# Design review: a minibinder against CheW

The target was the CheW protein from Halanaerobium.

Target sequence: MATTQERLDLDDAKNQNGKKHGQTQYIVFNIGEEEYGIEIEYTREIIKSAQITNVPNTDEHVVGVINLRGIIVPVVDLHSRFEIDQDSGSFDEDEQRTITVEVNNMLLGIQVDHIEGIVWLEEDSITPAPDVESNLRQDYLRGVCARDEDHLLILLDLEKTLFTQ

Starting binder: MPAEEMTYKELFEKFVKNAREHPADVSSKNGKEYLDDLEGATPEDLEEFFKRFKELMKKLGWKPREEQ

Predicted starting complex, target first:
């Protein structure tokens, strides 16, 4: 079950459309030890892993499906696409969540290891892709942002991350 | 030799059972509506749901058990 604070934060962000002067709101999550962000505008709900029905032997990235108000929503896991070891993170399985998103009129779930929270980022604080050198394919990056001296926040281009290759 | 693979119908039955046992209402104001809709489904509603389920599994590249 998502915490009450996670539900309240997401509901509040969606009411604001995740935009105001010079700033954009992102949901921040972990895959392995790395932090990633997506624009809150694309998100719908946060769902727990027990709701996923595993579907073996699918095309890459799909771990299963969920029933979301009569809509069957595929759930993807980005560990292999990002070349991250499934065991590399330090989060408990109980912290795992699925963030449902809507991109190109499709509902998809993204399974993540942990949700850090929702933040406002100044547009000026983002180093845009594709000119950023990184371990990920540059197609997947919207940009990067330094959260503090020890952590880089990787901002994903959802359409390219989910639908390229 | 896919001993653990399922037919479309078997996977669908697993999906419906799991959806009933674990409703998606923990983060949604409409979670009860989900549960009620699925619980109130007629055989005809479930057959239509199964058709949509099967079409999605095909798009995802899932292959059912070859032997019948």
């Amino acid at each position: 079950m998502a915490t009450t604070q996670e539900r309240l934060d997401l509901d509040d962000a969606k009411n604001q459309n995740g935009k105001k002067h010079g700033q954009t709101q992102y949901i921040v999550f972990n895959i392995g030890e790395e932090e990633y962000g997506i624009e809150i505008e694309y998100t719908r709900e946060i769902i727990k892993s027990a709701q996923i029905t595993n579907v073996p032997n699918t095309d890459e990235h799909v771990v299963g499906v969920i029933n979301l108000r009569g809509i069957i929503v595929p759930v993807v896991d980005l560990h292999s696409r990002f070349e991250i070891d499934q065991d590399s993170g330090s989060f408990d399985e109980d912290e795992q969540r699925t963030i449902t998103v809507e991109v190109n009129n499709m509902l998809l779930g993204i399974q993540v290891d942990h949700i850090e929270g929702i933040v406002w980022l100044e547009e000026d604080s983002i180093t845009p892709a594709p000119d950023v050198e990184s371990n990920l394919r540059q197609d997947y990056l919207r940009g990067v942002c330094a959260r503090d001296e020890d952590h880089l926040l990787i901002l994903l281009d959802l359409e390219k991350t989910l639908f390229t290759q | 030799m896919p001993a653990e693979e399922m037919t479309y119908k078997e996977l669908f039955e697993k999906f419906v059972k799991n959806a009933r046992e674990h409703p998606a209402d923990v983060s949604s104001k409409n979670g009860k509506e989900y549960l009620d809709d699925l619980e109130g489904a007629t055989p005809e509603d479930l057959e239509e749901f199964f058709k949509r389920f099967k079409e999605l599994m095909k798009k995802l590249g899932w292959k059912p058990r070859e032997e019948q």

All structures and binding outcomes here are model predictions, and experiments might show something different.

## 1. Y34→D/F49→N

The first candidate was Y34→D/F49→N, which hurt predicted binding relative to its parent, the starting design. In the parent, Y34 on the binder's second strand lay against target R69, and F49 on its second helix covered target G70 and I72. With both rings replaced by small polar groups, the binder could not be placed reliably. Lost packing is a likely cause, but the effects of the two substitutions could not be separated.

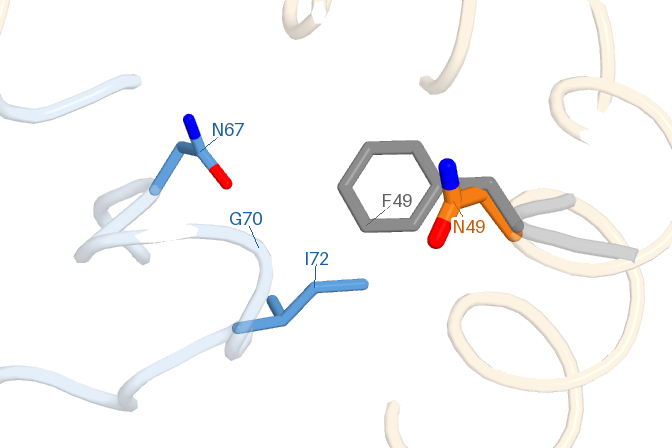
F49→N is overlaid on the parent's pose near target N67, G70 and I72, with the old side chain gray, the new one orange and target residues blue. The close-ups each come from a single predicted structure, whose polar contacts are dashed; the text goes by what most predictions agree on, which may be fewer bonds.

## 2. F15→K

With F15→K included, the binder was predicted to underperform the parent. F15 projected from the first helix into a patch formed by target T53, V65, I66, N67 and I72. The lysine candidate had no dependable bound arrangement. A flexible, charged side chain is probably a poor replacement for a flat ring on this largely nonpolar surface.

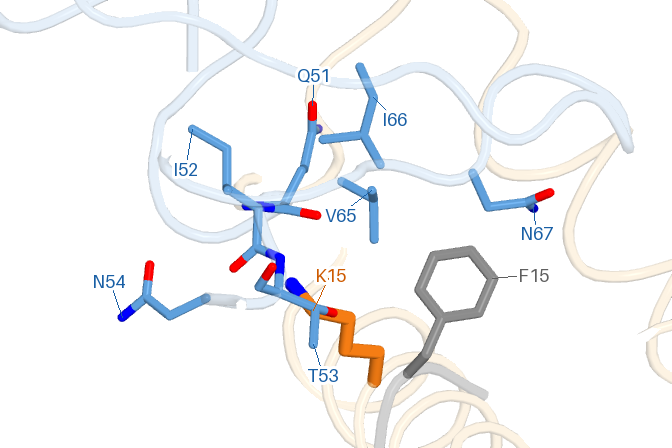
F15→K is overlaid on the parent's pose, with target residues including T53, V65, I66 and N67.

## 3. Y34→L/L56→K

With Y34→L/L56→K on the binder, predicted affinity decreased relative to the parent. Binder Y34 had rested against target R69, and L56, on the second helix, against target I72. The candidate's position on the target was uncertain. Leucine lacks the aromatic face that suits an arginine, while lysine brings charge next to an isoleucine, so either change could have contributed. The starting design remained the parent.

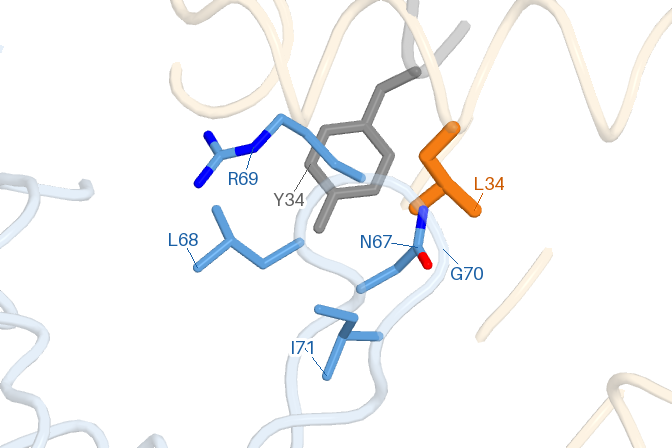
Y34→L is overlaid on the parent's pose beside target residues N67 through I71.

## 4. D25→E

For D25→E, predicted binding to the target was higher. D25, on the binder's first strand, had made no consistent target contact. E25 formed backbone-to-backbone hydrogen bonds with target K48 and S49 and a further hydrogen bond to S49, while binder S27 paired with the backbone of target I46. Binder L56 also reached target P74. Binder N18 gave up its hydrogen bonds to the backbone of target A50, Q51 and I52 and settled against Q51.

Because the charge was unchanged, the gain plausibly came from better pairing between binder and target strands. Glutamate generally suits a strand better than aspartate does. This candidate became the parent.

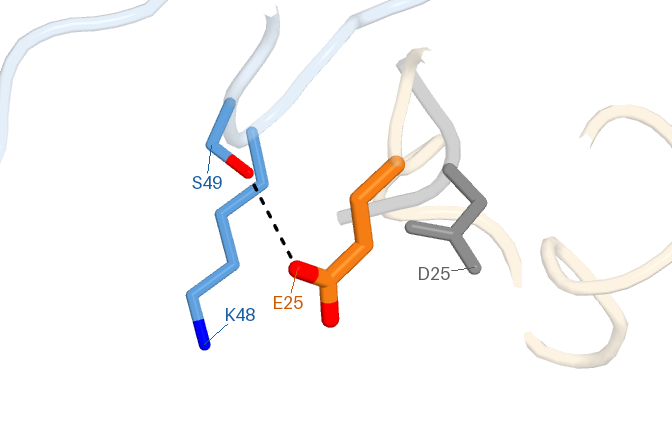
D25→E is shown beside target K48 and S49, with the old binder overlaid on the new pose.

## 5. K59→F

Next came K59→F, which badly hurt predicted binding. K59, on the binder's second helix, had only grazed target D59 and M106, yet the phenylalanine candidate yielded no trustworthy complex. The lysine may have offered a favorable charge near target D59, but such light contacts do not explain so large a loss.

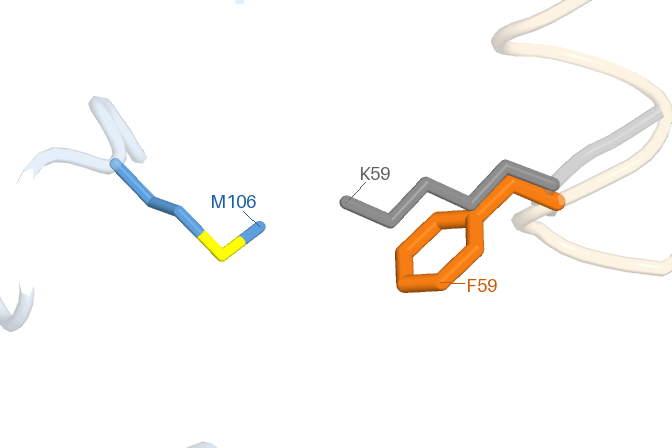
K59→F is shown near target M106.

## 6. A41→W

With A41→W included, the binder was predicted to outbind the parent by a wide margin. A41 sat in a binder loop with no persistent target contact, whereas W41 lay against target G70. A salt bridge also appeared between binder K29 and target D12.

Glycine leaves its backbone exposed, offering a surface that a broad indole ring can cover. The tryptophan probably extended the patch where binder F49 already met target G70, although the salt bridge may also have contributed. A41→W was carried forward along with D25→E.

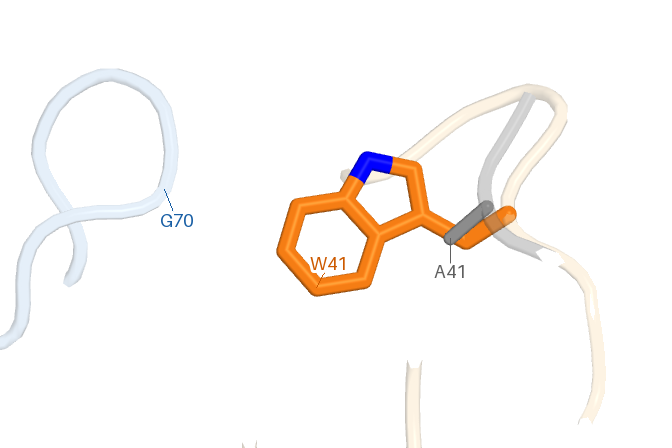
A41→W is shown with target G70.

## 7. F15→Q

With F15→Q on the binder, computed affinity fell far below that of the new parent. Binder F15 had still occupied the patch around target V65, I66 and I72, and no reliable placement emerged with glutamine. Since glutamine is neutral, the earlier loss with lysine was probably about more than charge. Both results pointed to a need for nonpolar bulk.

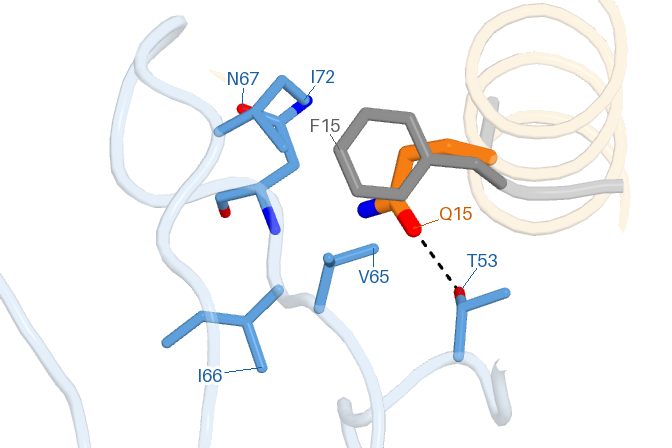
F15→Q is shown with target T53, V65, I66, N67 and I72.

## 8. W62→Y

For W62→Y, modelled binding held about steady. In the parent, W62 in the loop after the binder's second helix rested on target V55. Y62 kept that contact and also met target P56. Either aromatic ring seemed able to cover this small nonpolar surface, and the parent kept its tryptophan.

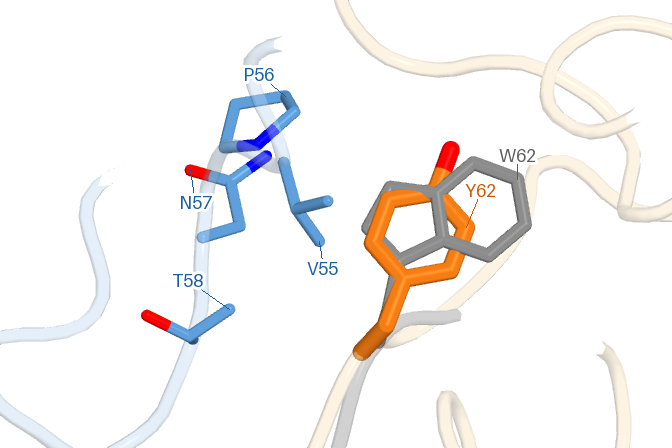
W62→Y is shown with target V55, P56, N57 and T58.

## 9. F15→K

F15→K returned, now on the parent carrying D25→E/A41→W, and it severely hurt predicted binding. The ring that had contacted target T53, V65, I66, N67 and I72 was removed, and again the binder could not be positioned with confidence. The added strand pairing and tryptophan contact apparently could not stand in for binder F15.

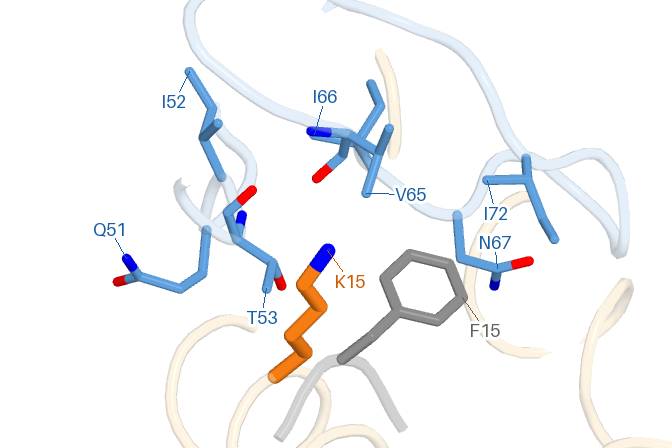
F15→K is overlaid on the parent's pose, with target residues including T53, V65, N67 and I72.

## 10. A24→M/L38→T

As long as it carried A24→M/L38→T, the binder was expected to fall short of the parent. A24, in the loop just before the binder's first strand, had only brushed the target, while M24 pressed against target I47 and L68. Binder loop position 38 stayed in marginal contact with target N67.

Binder L11 gained packing against target V55, and binder W41 against target N67. However, binder E25 lost its hydrogen bonds to target S49, and binder N18 no longer lay against target Q51. The larger methionine may have disturbed the neighboring strand pairing, though L38→T could share the responsibility.

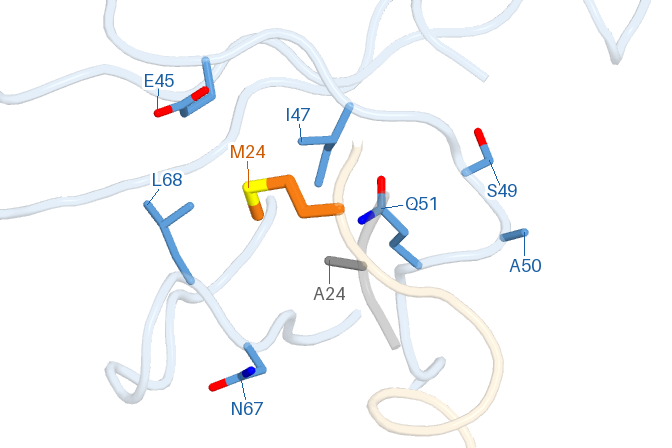
A24→M is shown with target residues including I47, S49 and L68.

## 11. G31→E

With G31→E on the binder, predicted affinity roughly matched the parent's. G31, on the second strand, had been at the edge of contact with target R7, and E31 made no lasting contact at all. Placing an acid near that arginine did not produce a salt bridge, and the substitution was not kept.

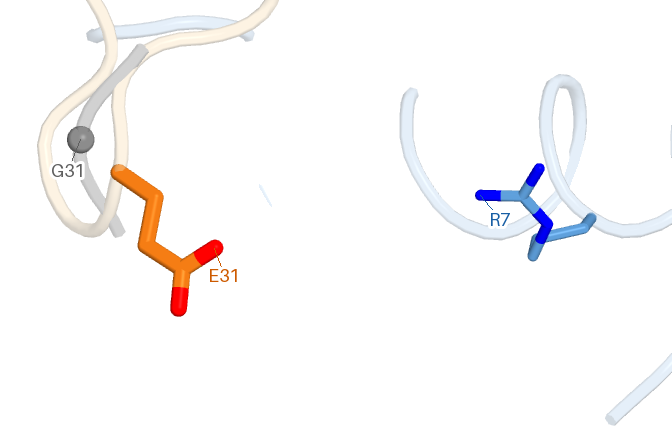
G31→E is shown with target R7.

## 12. K14→L/S28→T

For K14→L/S28→T, computed binding was higher. On the binder's first helix, L14 lay against target T53 as K14 had. On its first strand, T28 retained the backbone hydrogen bond that S28 had made to target R7.

These unchanged contacts do not explain the gain. Leucine may suit the methyl group of target T53, and threonine may stabilize the binder's strand, but neither substitution was tested alone. Both were carried into the new parent.

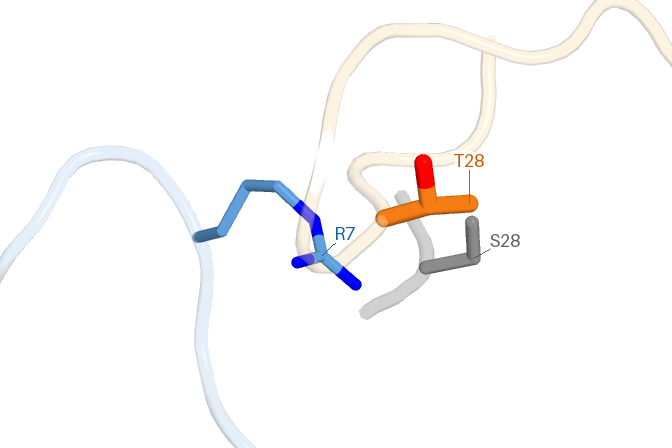
S28→T is shown with target R7.

## 13. N18→Y/T28→E

The next pair was N18→Y/T28→E, and it sharply weakened predicted binding. N18, on the binder's first helix, had rested against target Q51 and hydrogen-bonded to target T53, while binder T28 had bonded to target R7. No credible bound structure was obtained for the candidate. Tyrosine may be too large for the polar site that asparagine occupied, although a contribution from the glutamate could not be excluded.

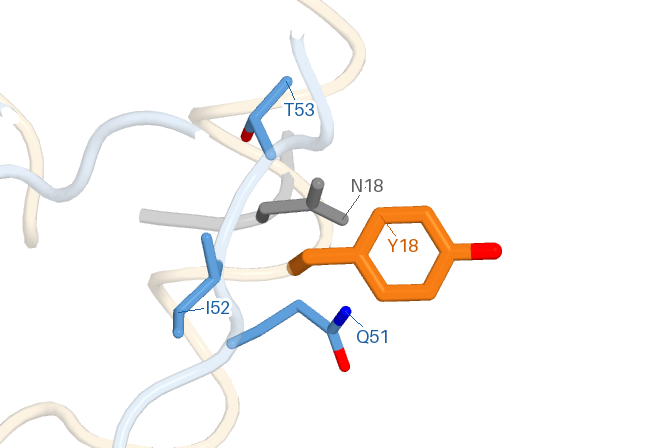
N18→Y is overlaid on the parent's pose beside target Q51, I52 and T53.

## 14. T28→D/D36→Y

With T28→D/D36→Y included, the binder was predicted to track the parent closely. Binder D28 lost the backbone hydrogen bond to target R7 and only skimmed target E45. In a binder loop, D36 had scarcely reached target N67. Y36 hydrogen-bonded to target E45 and R69, packed against both and against L68, and made a backbone hydrogen bond to N67.

Meanwhile, binder A19 lost its packing against target N67, and binder L35 against target L68 and R69. The gains and losses may have cancelled, with the tyrosine taking over surface that its neighbor had already covered. Neither substitution was kept.

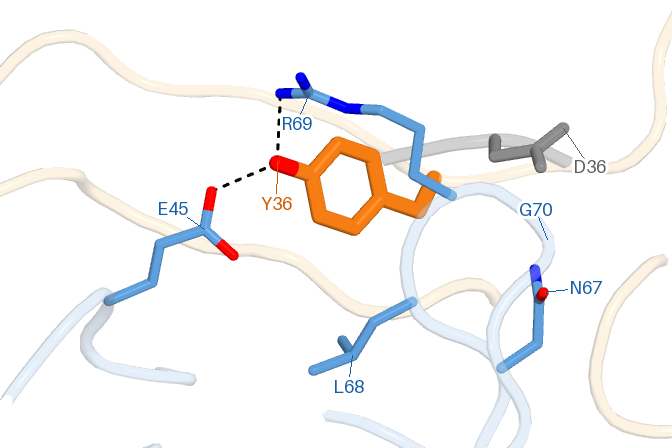
D36→Y is shown with target E45, N67, L68, R69 and G70.

## 15. A24→L

With A24→L on the binder, modelled affinity decreased relative to the parent. Binder A24 by now sat against target I47, and leucine extended that contact to target Q51 and L68. But binder E25 lost its backbone pairing with target S49, binder N18 its packing against target Q51, and binder L35 its packing against target L68.

The losses at E25 and N18 echoed the methionine candidate, this time from a single substitution. That supported the inference that bulk at position 24 disrupts more valuable contacts nearby.

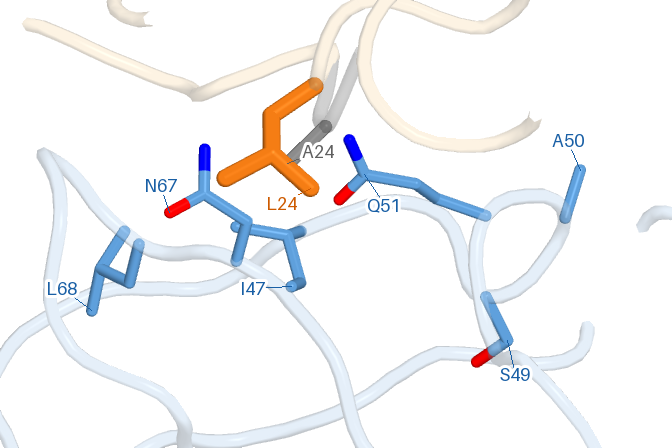
A24→L is shown with target residues including I47, S49, Q51 and L68.

## 16. L11→T

For L11→T, predicted binding was lower. L11, on the binder's first helix, had lightly touched target T53, N54 and V55, and threonine reached only T53 and N54. Farther away, binder V26 gained packing against target E45 and L68, and binder D36 against L68. Binder A19 lost its packing against target N67, and binder L35 against target L68 and R69.

The small local change hardly explains the result. Threonine is less hydrophobic than leucine and less favorable in a helix, so it may have altered how the binder sat on the target.

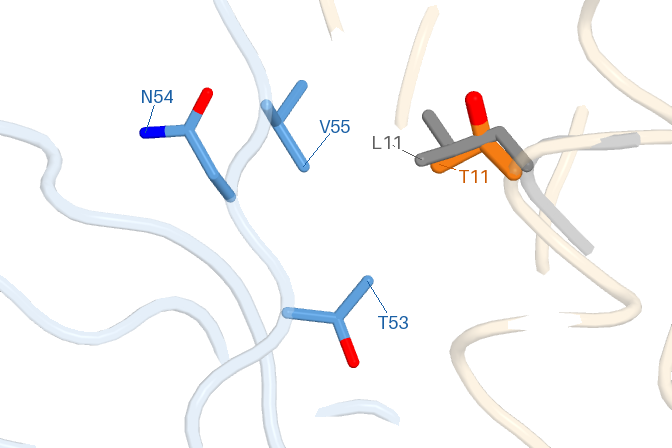
L11→T is shown with target T53, N54 and V55.

## 17. F15→N

This candidate carried F15→N, which greatly hurt predicted binding. Binder N15 hydrogen-bonded to target T53 and N67 and still lay against T53, but the ring's packing against target V65, I66, N67 and I72 was gone. Binder F49 also lost its packing against target I72, and binder L35 against target L68 and R69. Binder V26 gained contact with target E45, while binder K29 came close to the like charge of target R44.

The new hydrogen bonds apparently could not repay the loss of buried nonpolar surface, in keeping with the lysine and glutamine results. The parent was retained.

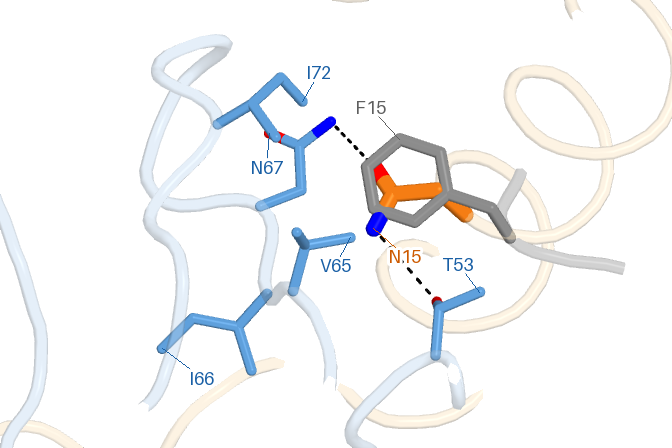
F15→N is shown with target T53, V65, I66, N67 and I72.

## The best design

The best design was candidate 12, which carried K14→L/D25→E/S28→T/A41→W. It was predicted to bind far better than the starting design, and its interface was modelled with confidence.

Final sequence: MPAEEMTYKELFELFVKNAREHPAEVSTKNGKEYLDDLEGWTPEDLEEFFKRFKELMKKLGWKPREEQ

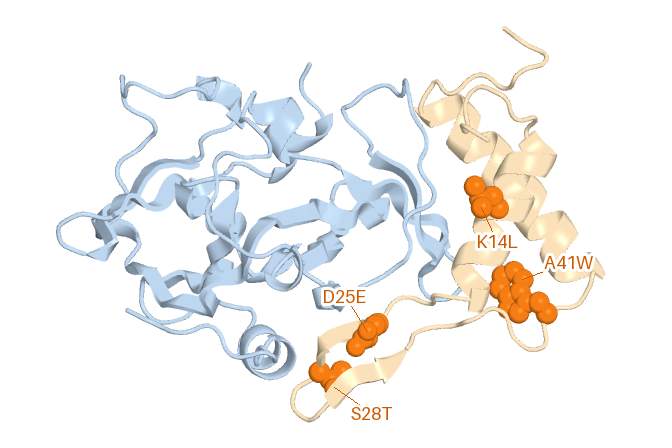
The whole final complex shows the target in pale blue and the binder in pale orange, with side chains that differ from the start as orange spheres.

## What this target wants from a binder

The predictions favored a nonpolar core, with binder F15 on the patch formed by target T53, V65, I66, N67 and I72. Binder F49, F53 and L56 also gathered around target I72, while binder M57 and L60 extended the coverage to target V55, V62 and P74. Tryptophan at binder position 41, over target G70, gave a large predicted gain, and either tryptophan or tyrosine served at position 62.

Beside that core, the predictions favored backbone pairing of binder E25 and S27 with target I46, K48 and S49, with glutamate preferred to aspartate at 25 and a small alanine at 24. The best design also kept a compact polar residue, N18, bonded to target T53. Binder L14 and T28 were favored as a pair.

The predictions argued against polar or charged residues at binder position 15, bulk at 24, threonine at 11 and phenylalanine at 59. Replacing binder N18, Y34, F49 or L56 also looked risky, although those positions were changed only in paired substitutions. Added contacts brought no predicted benefit in the candidates altered at positions 24 and 36, where existing contacts were lost in exchange.